Engineer: How does a nanobody grip a site where exposed backbone and charged side chains surround a small hydrophobic patch? The target is an ABM domain-containing protein.

Target sequence: MNTEFTPYYAVIFTSIQTETTEGYAEMSQQMEDLAKVQKGFLGIDSARNTIGITVSYWETLEAIQQWKQHTDHLIAQQKGIKNWYAYYNVKICKVEREYDFSKK

Starting nanobody: EVQVVESGGGLVQPGGSLRLSCAASGFSSSESIASFAWYRQAPGNQHERVAIIYFGGSEEYRDSVKGRFTISRDNAKNTGYLQMNSLKSEDTAVYYCATRLSFRGGLFRGYLYWGQGTQVTVSS

A model of the two together, with the target as the first chain:
């Protein structure tokens, strides 16, 4: 069995919401559904407590750029700026190594 | 352990068709296949990616096979397929399947898992 690590990319979106949350859950689900069908999409992790962190995984930087420029994604970003986010930060990272653990 | 097994190779005349299968197993019920990719290697050449199908079903093809090859996946069987039509002598190669896994619940793992390959020979 040949197993090798092949670098990929992660987009880390970290956010703090305003008190206005109407419509956020629906838009967030729509964007996740849209991202899943984009070329180069590999996966997505998210969690929210005091802050929100969403990490999406992509095969190439080009796939990330195409997703960033998607018309529906741009519309959702503008609604977030206007209504839902007090702050957000985006980091685009190359993943060079990983390791994991699983309790059986 | 994760296993990737190709099948469906063989000898075929130019213009013929073959369907390759890629069965993935040995991962936990919390994992799924993030992508299936097919690579090929002819003697003396480097590996080249022929096609890939991503988690959400989007597809990419090498220019030389567009319109002749179709990649697909059956998630219930954890199996990917490469339908190869209108085969040409330059398609002769060992075909390898490579997969990436995703953890259900959000954890993605970036390793490629390769099979041992299946020979495709196109000759008159």
């Amino acid at each position: 069995m040949n197993t090798e690590f092949t670098p990929y990319y992660a987009v880390i979106f970290t956010s703090i919401q305003t008190e206005t949350t109407e419509g956020y859950a629906e838009m967030s689900q729509q964007m996740e559904d849209l991202a899943k069908v984009q070329k180069g999409f590999l996966g997505i992790d998210s969690a929210r407590n005091t802050i929100g962190i969403t990490v999406s995984y992509w095969e190439t930087l080009e796939a990330i750029q195409q997703w960033k420029q998607h018309t529906d994604h741009l519309i959702a970003q503008q609604k977030g700026i206007k209504n839902w986010y007090a702050y957000y930060n985006v980091k685009i990272c190359k993943v060079e190594r990983e390791y994991d653990f699983s309790k059986k | 352990e994760v296993q990737v097994v190709e099948s469906g190779g063989g000898l075929v005349q130019p213009g013929g068709s073959l369907r390759l299968s890629c069965a993935a197993s040995g991962f936990s019920s919390s994992e799924s296949i993030a992508s299936f990719a097919w690579y090929r290697q002819a003697p003396g050449n480097q590996h080249e990616r022929v096609a890939i199908i991503y988690f959400g079903g989007s597809e990419e093809y090498r220019d030389s096979v567009k319109g002749r090859f179709t990649i697909s996946r059956d998630n219930a069987k954890n199996t990917g397929y490469l339908q190869m039509n209108s085969l040409k002598s330059e398609d002769t190669a060992v075909y390898y399947c490579a997969t990436r896994l995703s953890f259900r619940g959000g954890l993605f793992r970036g390793y490629l898992y390769w099979g041992q390959g299946t020979q495709v020979t196109v000759s008159s």

Analyst: Every structure and effect on binding here is predicted, so treat each as a plausible guess rather than a measurement. Numbering is sequential along each chain, with no antibody scheme.

Engineer: Start with G106K in the binder's CDR3, where glycine only grazes target Ile44 and Asp45.

Analyst: The calculation favors it, and it becomes the running best. Lys106 forms a salt bridge with target Glu32, and binder Trp114 gains a hydrogen bond to target Glu4. A long, positive side chain probably suits this acidic neighborhood.

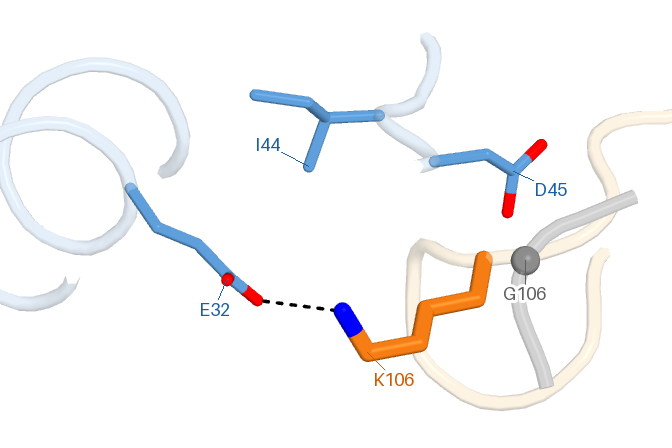
G106K near target Glu32, Ile44 and Asp45, with the old side chain gray, the new one orange and target residues blue. Here and below, any dashes link polar atoms that lie close in one sampled model; only those that persist from model to model count as bonds in the text.

Engineer: What about R109L with G110A? In CDR3, Arg109 makes a salt bridge to target Asp100, and the Gly110 backbone hydrogen-bonds to target Glu98.

Analyst: This design is far less likely to bind, by the model, and has no reliable placement. Losing the charge pair or crowding the glycine position could each be responsible.

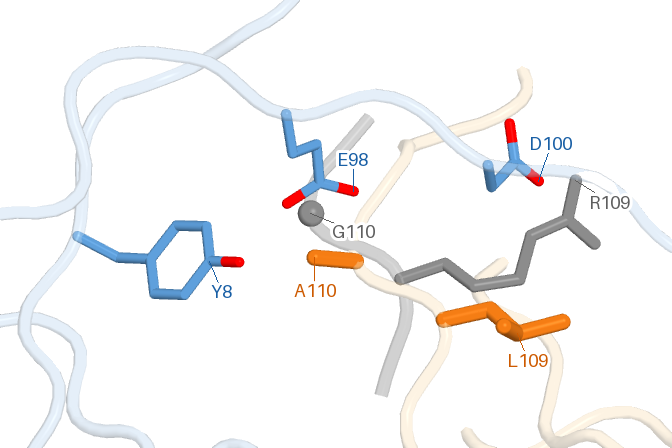
R109L and G110A with target Tyr8, Glu98 and Asp100.

Engineer: And Y113L? This CDR3 tyrosine just brushes target Asn2 and Thr3.

Analyst: It is disfavored by the calculation. Leu113 makes no lasting contact, and binder Tyr111 loses its packing against target Thr3. The aromatic ring may help organize this end of the loop.

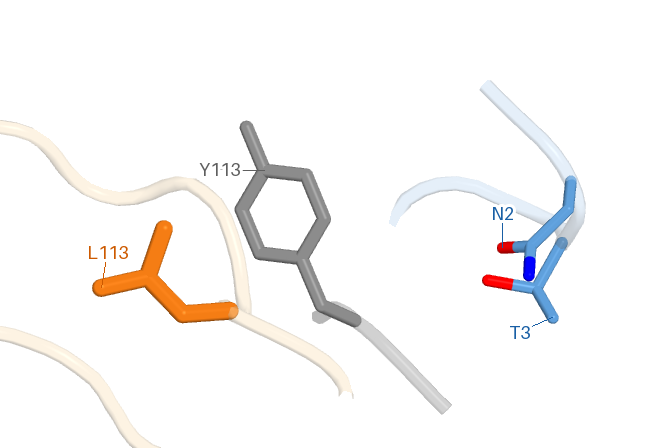
Y113L beside target Asn2 and Thr3.

Engineer: In CDR2, Ser58 hydrogen-bonds to the backbone of target Gln38 and rests against Lys39. What does S58I do?

Analyst: By the model, binding becomes less likely. Ile58 lies against target Val37 and Lys39 but lacks the hydrogen bond, and binder Tyr54 loses its packing with target Glu59. Added hydrophobic contact apparently cannot replace the small hydroxyl.

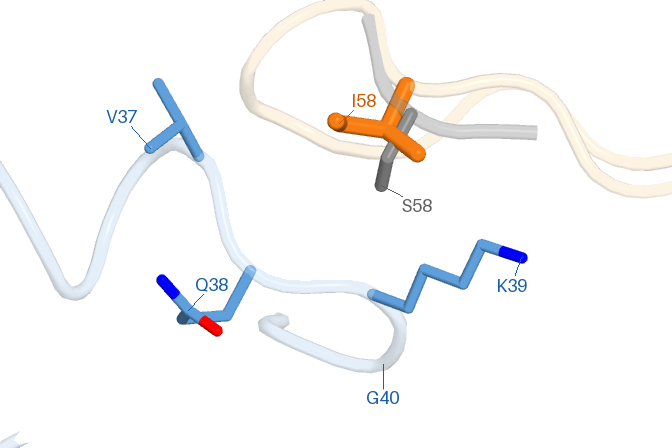
S58I with target Val37, Gln38, Lys39 and Gly40.

Engineer: Take F108L with R109H. Binder Phe108 sits on the target's hydrophobic patch of Tyr8, Leu42 and Tyr57, while binder Arg109 pairs with target Asp100.

Analyst: The calculation has no clear preference, so the running best stays. Leu108 covers the same patch, and His109 hydrogen-bonds to Asp100. Each replacement keeps its partners, which may explain the tolerance.

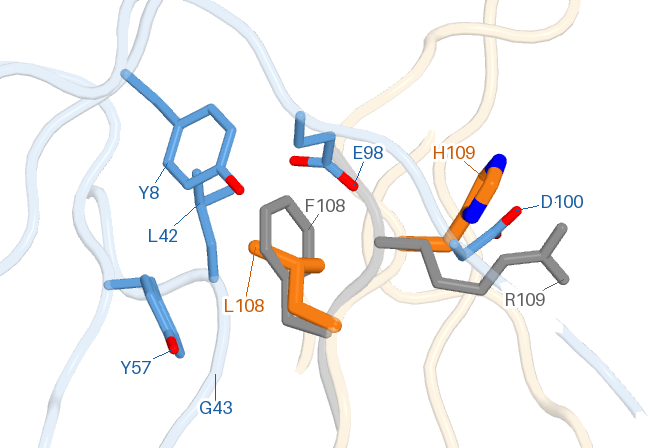
F108L and R109H with target Tyr8, Leu42, Tyr57 and Asp100.

Engineer: How does Y113A fare, removing the ring that skims target Asn2 and Thr3?

Analyst: The calculation strongly disfavors it and finds no dependable pose. Such light contacts do not explain so large an effect. Perhaps tyrosine supports the loop's shape, which leucine partly preserves and alanine cannot.

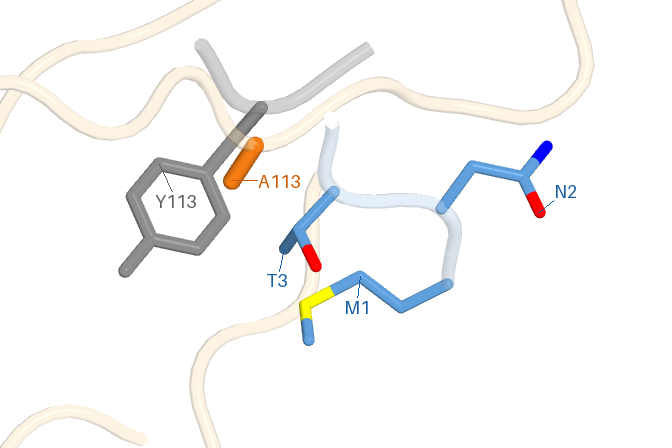
Y113A near target Met1, Asn2 and Thr3.

Engineer: Consider G110I with Y113T. The glycine's backbone bonds to target Glu98, and the tyrosine lightly meets target Asn2 and Thr3.

Analyst: Binding is much less likely, by the model, and the new contacts are uncertain. Branching at 110 could strain the loop, and losing the ring at 113 could loosen it, but this design cannot separate the two.

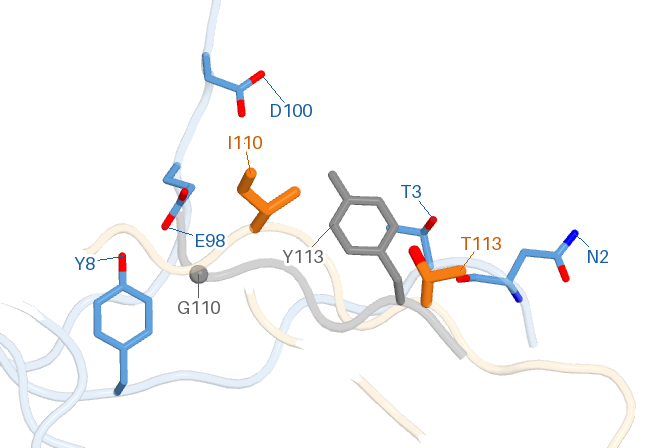
G110I and Y113T laid onto the earlier design's pose, with target Asn2, Thr3, Tyr8, Glu98 and Asp100.

Engineer: What of G56Y with S58D in CDR2? Gly56 scarcely reaches target Lys36, while Ser58 engages target Gln38 and Lys39.

Analyst: The pair is disfavored by the calculation. The binder shifts, neither new residue holds a contact, and binder Tyr54 stops packing against target Lys39, Gly40 and Glu59. New contacts elsewhere, including a Tyr54 hydrogen bond to the target's Phe41 backbone, seem not to compensate.

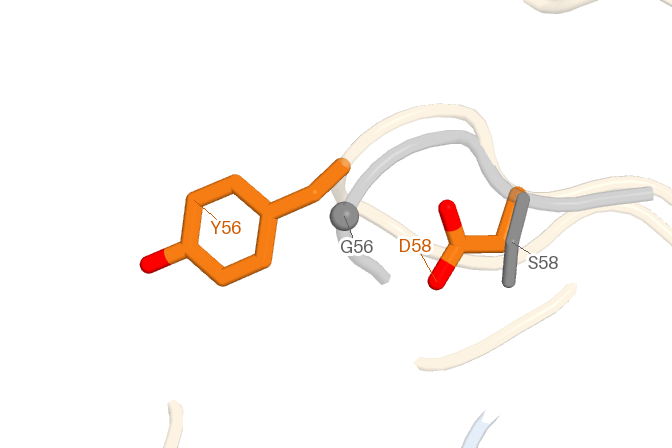
G56Y and S58D, with the old binder laid onto the new pose and no target residue close enough to draw.

Engineer: And L107I with G110P? These CDR3 residues use their backbones to hydrogen-bond to target Asp45 and Glu98, respectively.

Analyst: The model makes this design far less likely to bind and cannot place it with confidence. Isoleucine and proline both restrict backbone geometry, so together they may distort the loop.

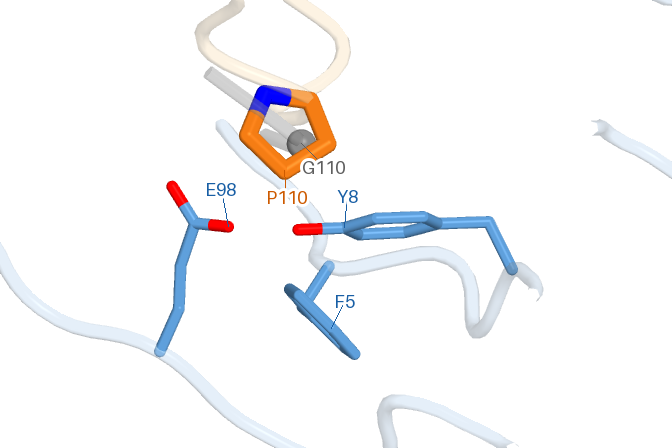
G110P with target Phe5, Tyr8 and Glu98.

Engineer: The binder's own Glu59, in CDR2, grazes target Lys39. What happens with E59T?

Analyst: Binding is about as likely as before, by the model, and the mutation is not kept. Thr59 touches Lys39 just as lightly, suggesting that this side chain contributes little.

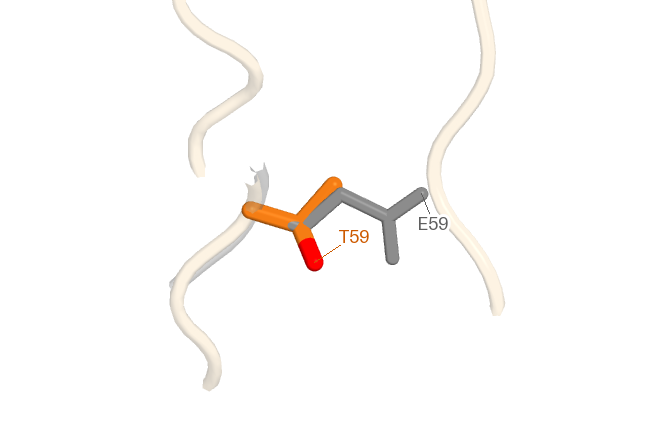
E59T, with no target residue near enough to draw.

Engineer: How about F55S with L112R? Phe55 in CDR2 leans on target Lys36 and Phe41, and Leu112 in CDR3 pairs backbone to backbone with target Glu4.

Analyst: The calculation disfavors this design and leaves its pose unresolved. Both mutations replace hydrophobic side chains with polar ones, possibly costing packing, though neither can be singled out.

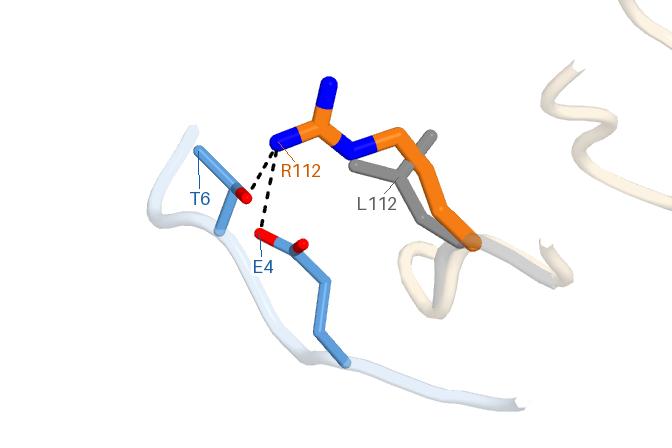
L112R beside target Glu4 and Thr6.

Engineer: What about K106R with F108P? Binder Lys106 pairs with target Glu32, and binder Phe108 covers target Tyr8, Leu42 and Tyr57.

Analyst: This design is more likely to bind, by the model, and becomes the running best. Arg106 forms salt bridges with target Glu32 and Asp45, plus a backbone hydrogen bond with Ile44. Pro108 still covers the patch, and its backbone bonds to Tyr8. Binder Gly110 gains a backbone bond with target Thr6, although binder Leu107 loses its bond to Asp45. Arginine's broad charged group and a stiffer loop may both help.

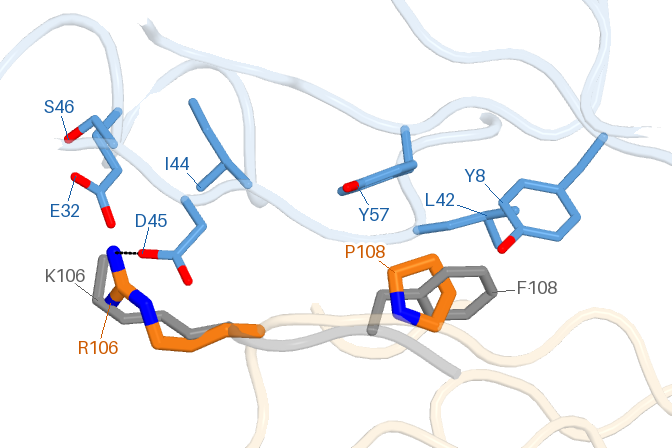
K106R and F108P with target Tyr8, Glu32, Leu42, Ile44, Asp45 and Tyr57.

Engineer: And G110P alone, now that the glycine's backbone bonds to target Thr6 and Glu98?

Analyst: It is disfavored by the calculation. Pro110 keeps the Thr6 bond and presses against target Phe5 and Glu98, but the Glu98 hydrogen bond disappears, as does the bridge from binder Arg106 to target Glu32. Proline's missing amide hydrogen is a plausible cause.

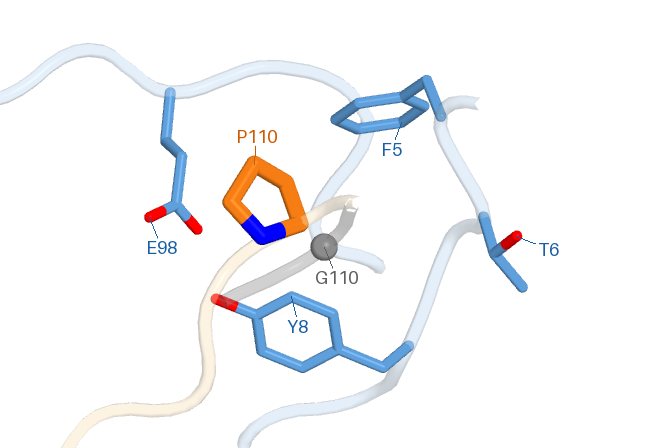
G110P with target Phe5, Thr6, Tyr8 and Glu98.

Engineer: Take E60W with R100V. Glu60 in CDR2 contacts target Lys39 but lies near the like-charged target Glu59. Arg100 in CDR3 rests on target Leu42.

Analyst: By the model, this pair is less likely to bind. Neither replacement keeps a steady contact, binder Tyr54 leaves Leu42, and binder Arg106 loses target Glu32. The lost contacts probably outweigh any relief from repulsion.

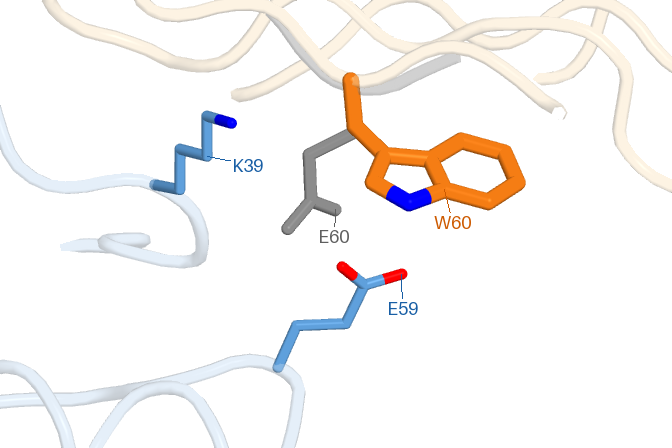
E60W near target Lys39 and Glu59.

Engineer: What about Y54W with E60D? Tyr54 in CDR2 lies against target Lys39, Gly40, Leu42 and Glu59, hydrogen-bonding to that glutamate. Binder Glu60 sits by the same Lys39 and Glu59.

Analyst: The calculation favors the pair, making it the running best. Trp54 keeps the tyrosine's contacts except Leu42, and Asp60 forms a salt bridge with Lys39. The shorter acid may meet the lysine with less repulsion from target Glu59, but neither mutation is isolated.

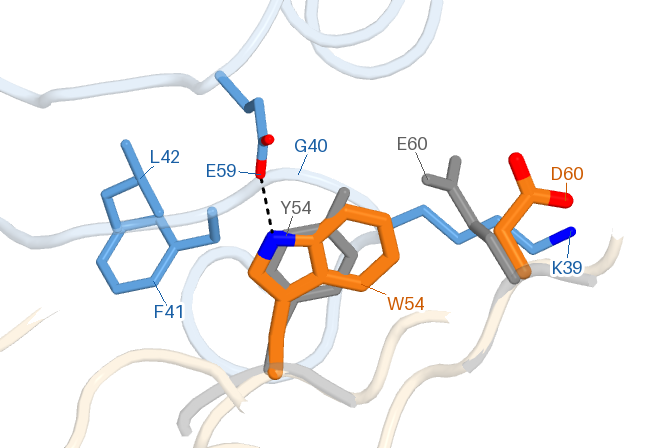
Y54W and E60D with target Lys39, Gly40, Leu42 and Glu59.

Engineer: And E31F in CDR1, where the glutamate has no consistent target contact?

Analyst: The modelled likelihood of binding is essentially unchanged, so the running best stands. Phe31 reaches target Ser102, but a ring against a small polar residue probably adds little.

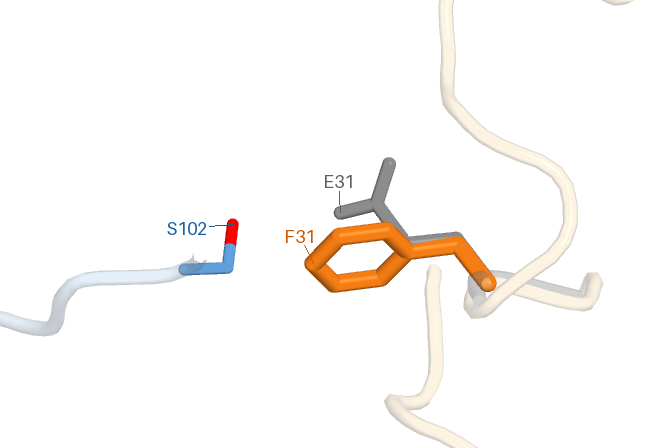
E31F beside target Ser102.

Engineer: Which design is best overall?

Analyst: The one carrying Y54W, E60D, G106R and F108P. By the model, it is far more likely to bind than the start, with moderate confidence in the predicted interface.

Its sequence: EVQVVESGGGLVQPGGSLRLSCAASGFSSSESIASFAWYRQAPGNQHERVAIIWFGGSEDYRDSVKGRFTISRDNAKNTGYLQMNSLKSEDTAVYYCATRLSFRGRLPRGYLYWGQGTQVTVSS

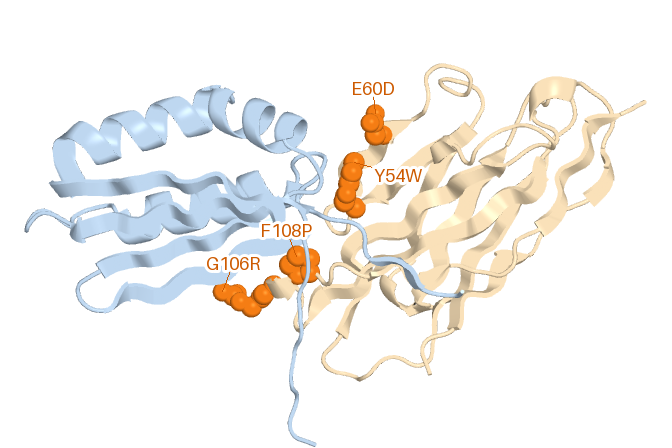
The whole final complex, target pale blue and binder pale orange, with side chains that differ from the start as orange spheres.

Engineer: So what does this target want from a binder?

Analyst: In CDR3, the predictions favor backbone pairing from Gly110, Leu112 and the adjoining framework Trp114 to target Thr6, Glu4 and Asn2. They also favor a positive side chain at binder 106 near target Glu32 and Asp45, a nonpolar one at 108 on the hydrophobic patch, and a salt bridge or hydrogen bond from 109 to target Asp100.

In CDR2, they favor a hydrogen-bonding aromatic at 54, serine at 58 and a short acid at 60, gathered around target Lys39, while framework Arg49 pairs with target Glu59.

They argue against shrinking binder Tyr113 or putting isoleucine at 58. Every design replacing Gly110 is also disfavored, although only proline appears there as a single mutation.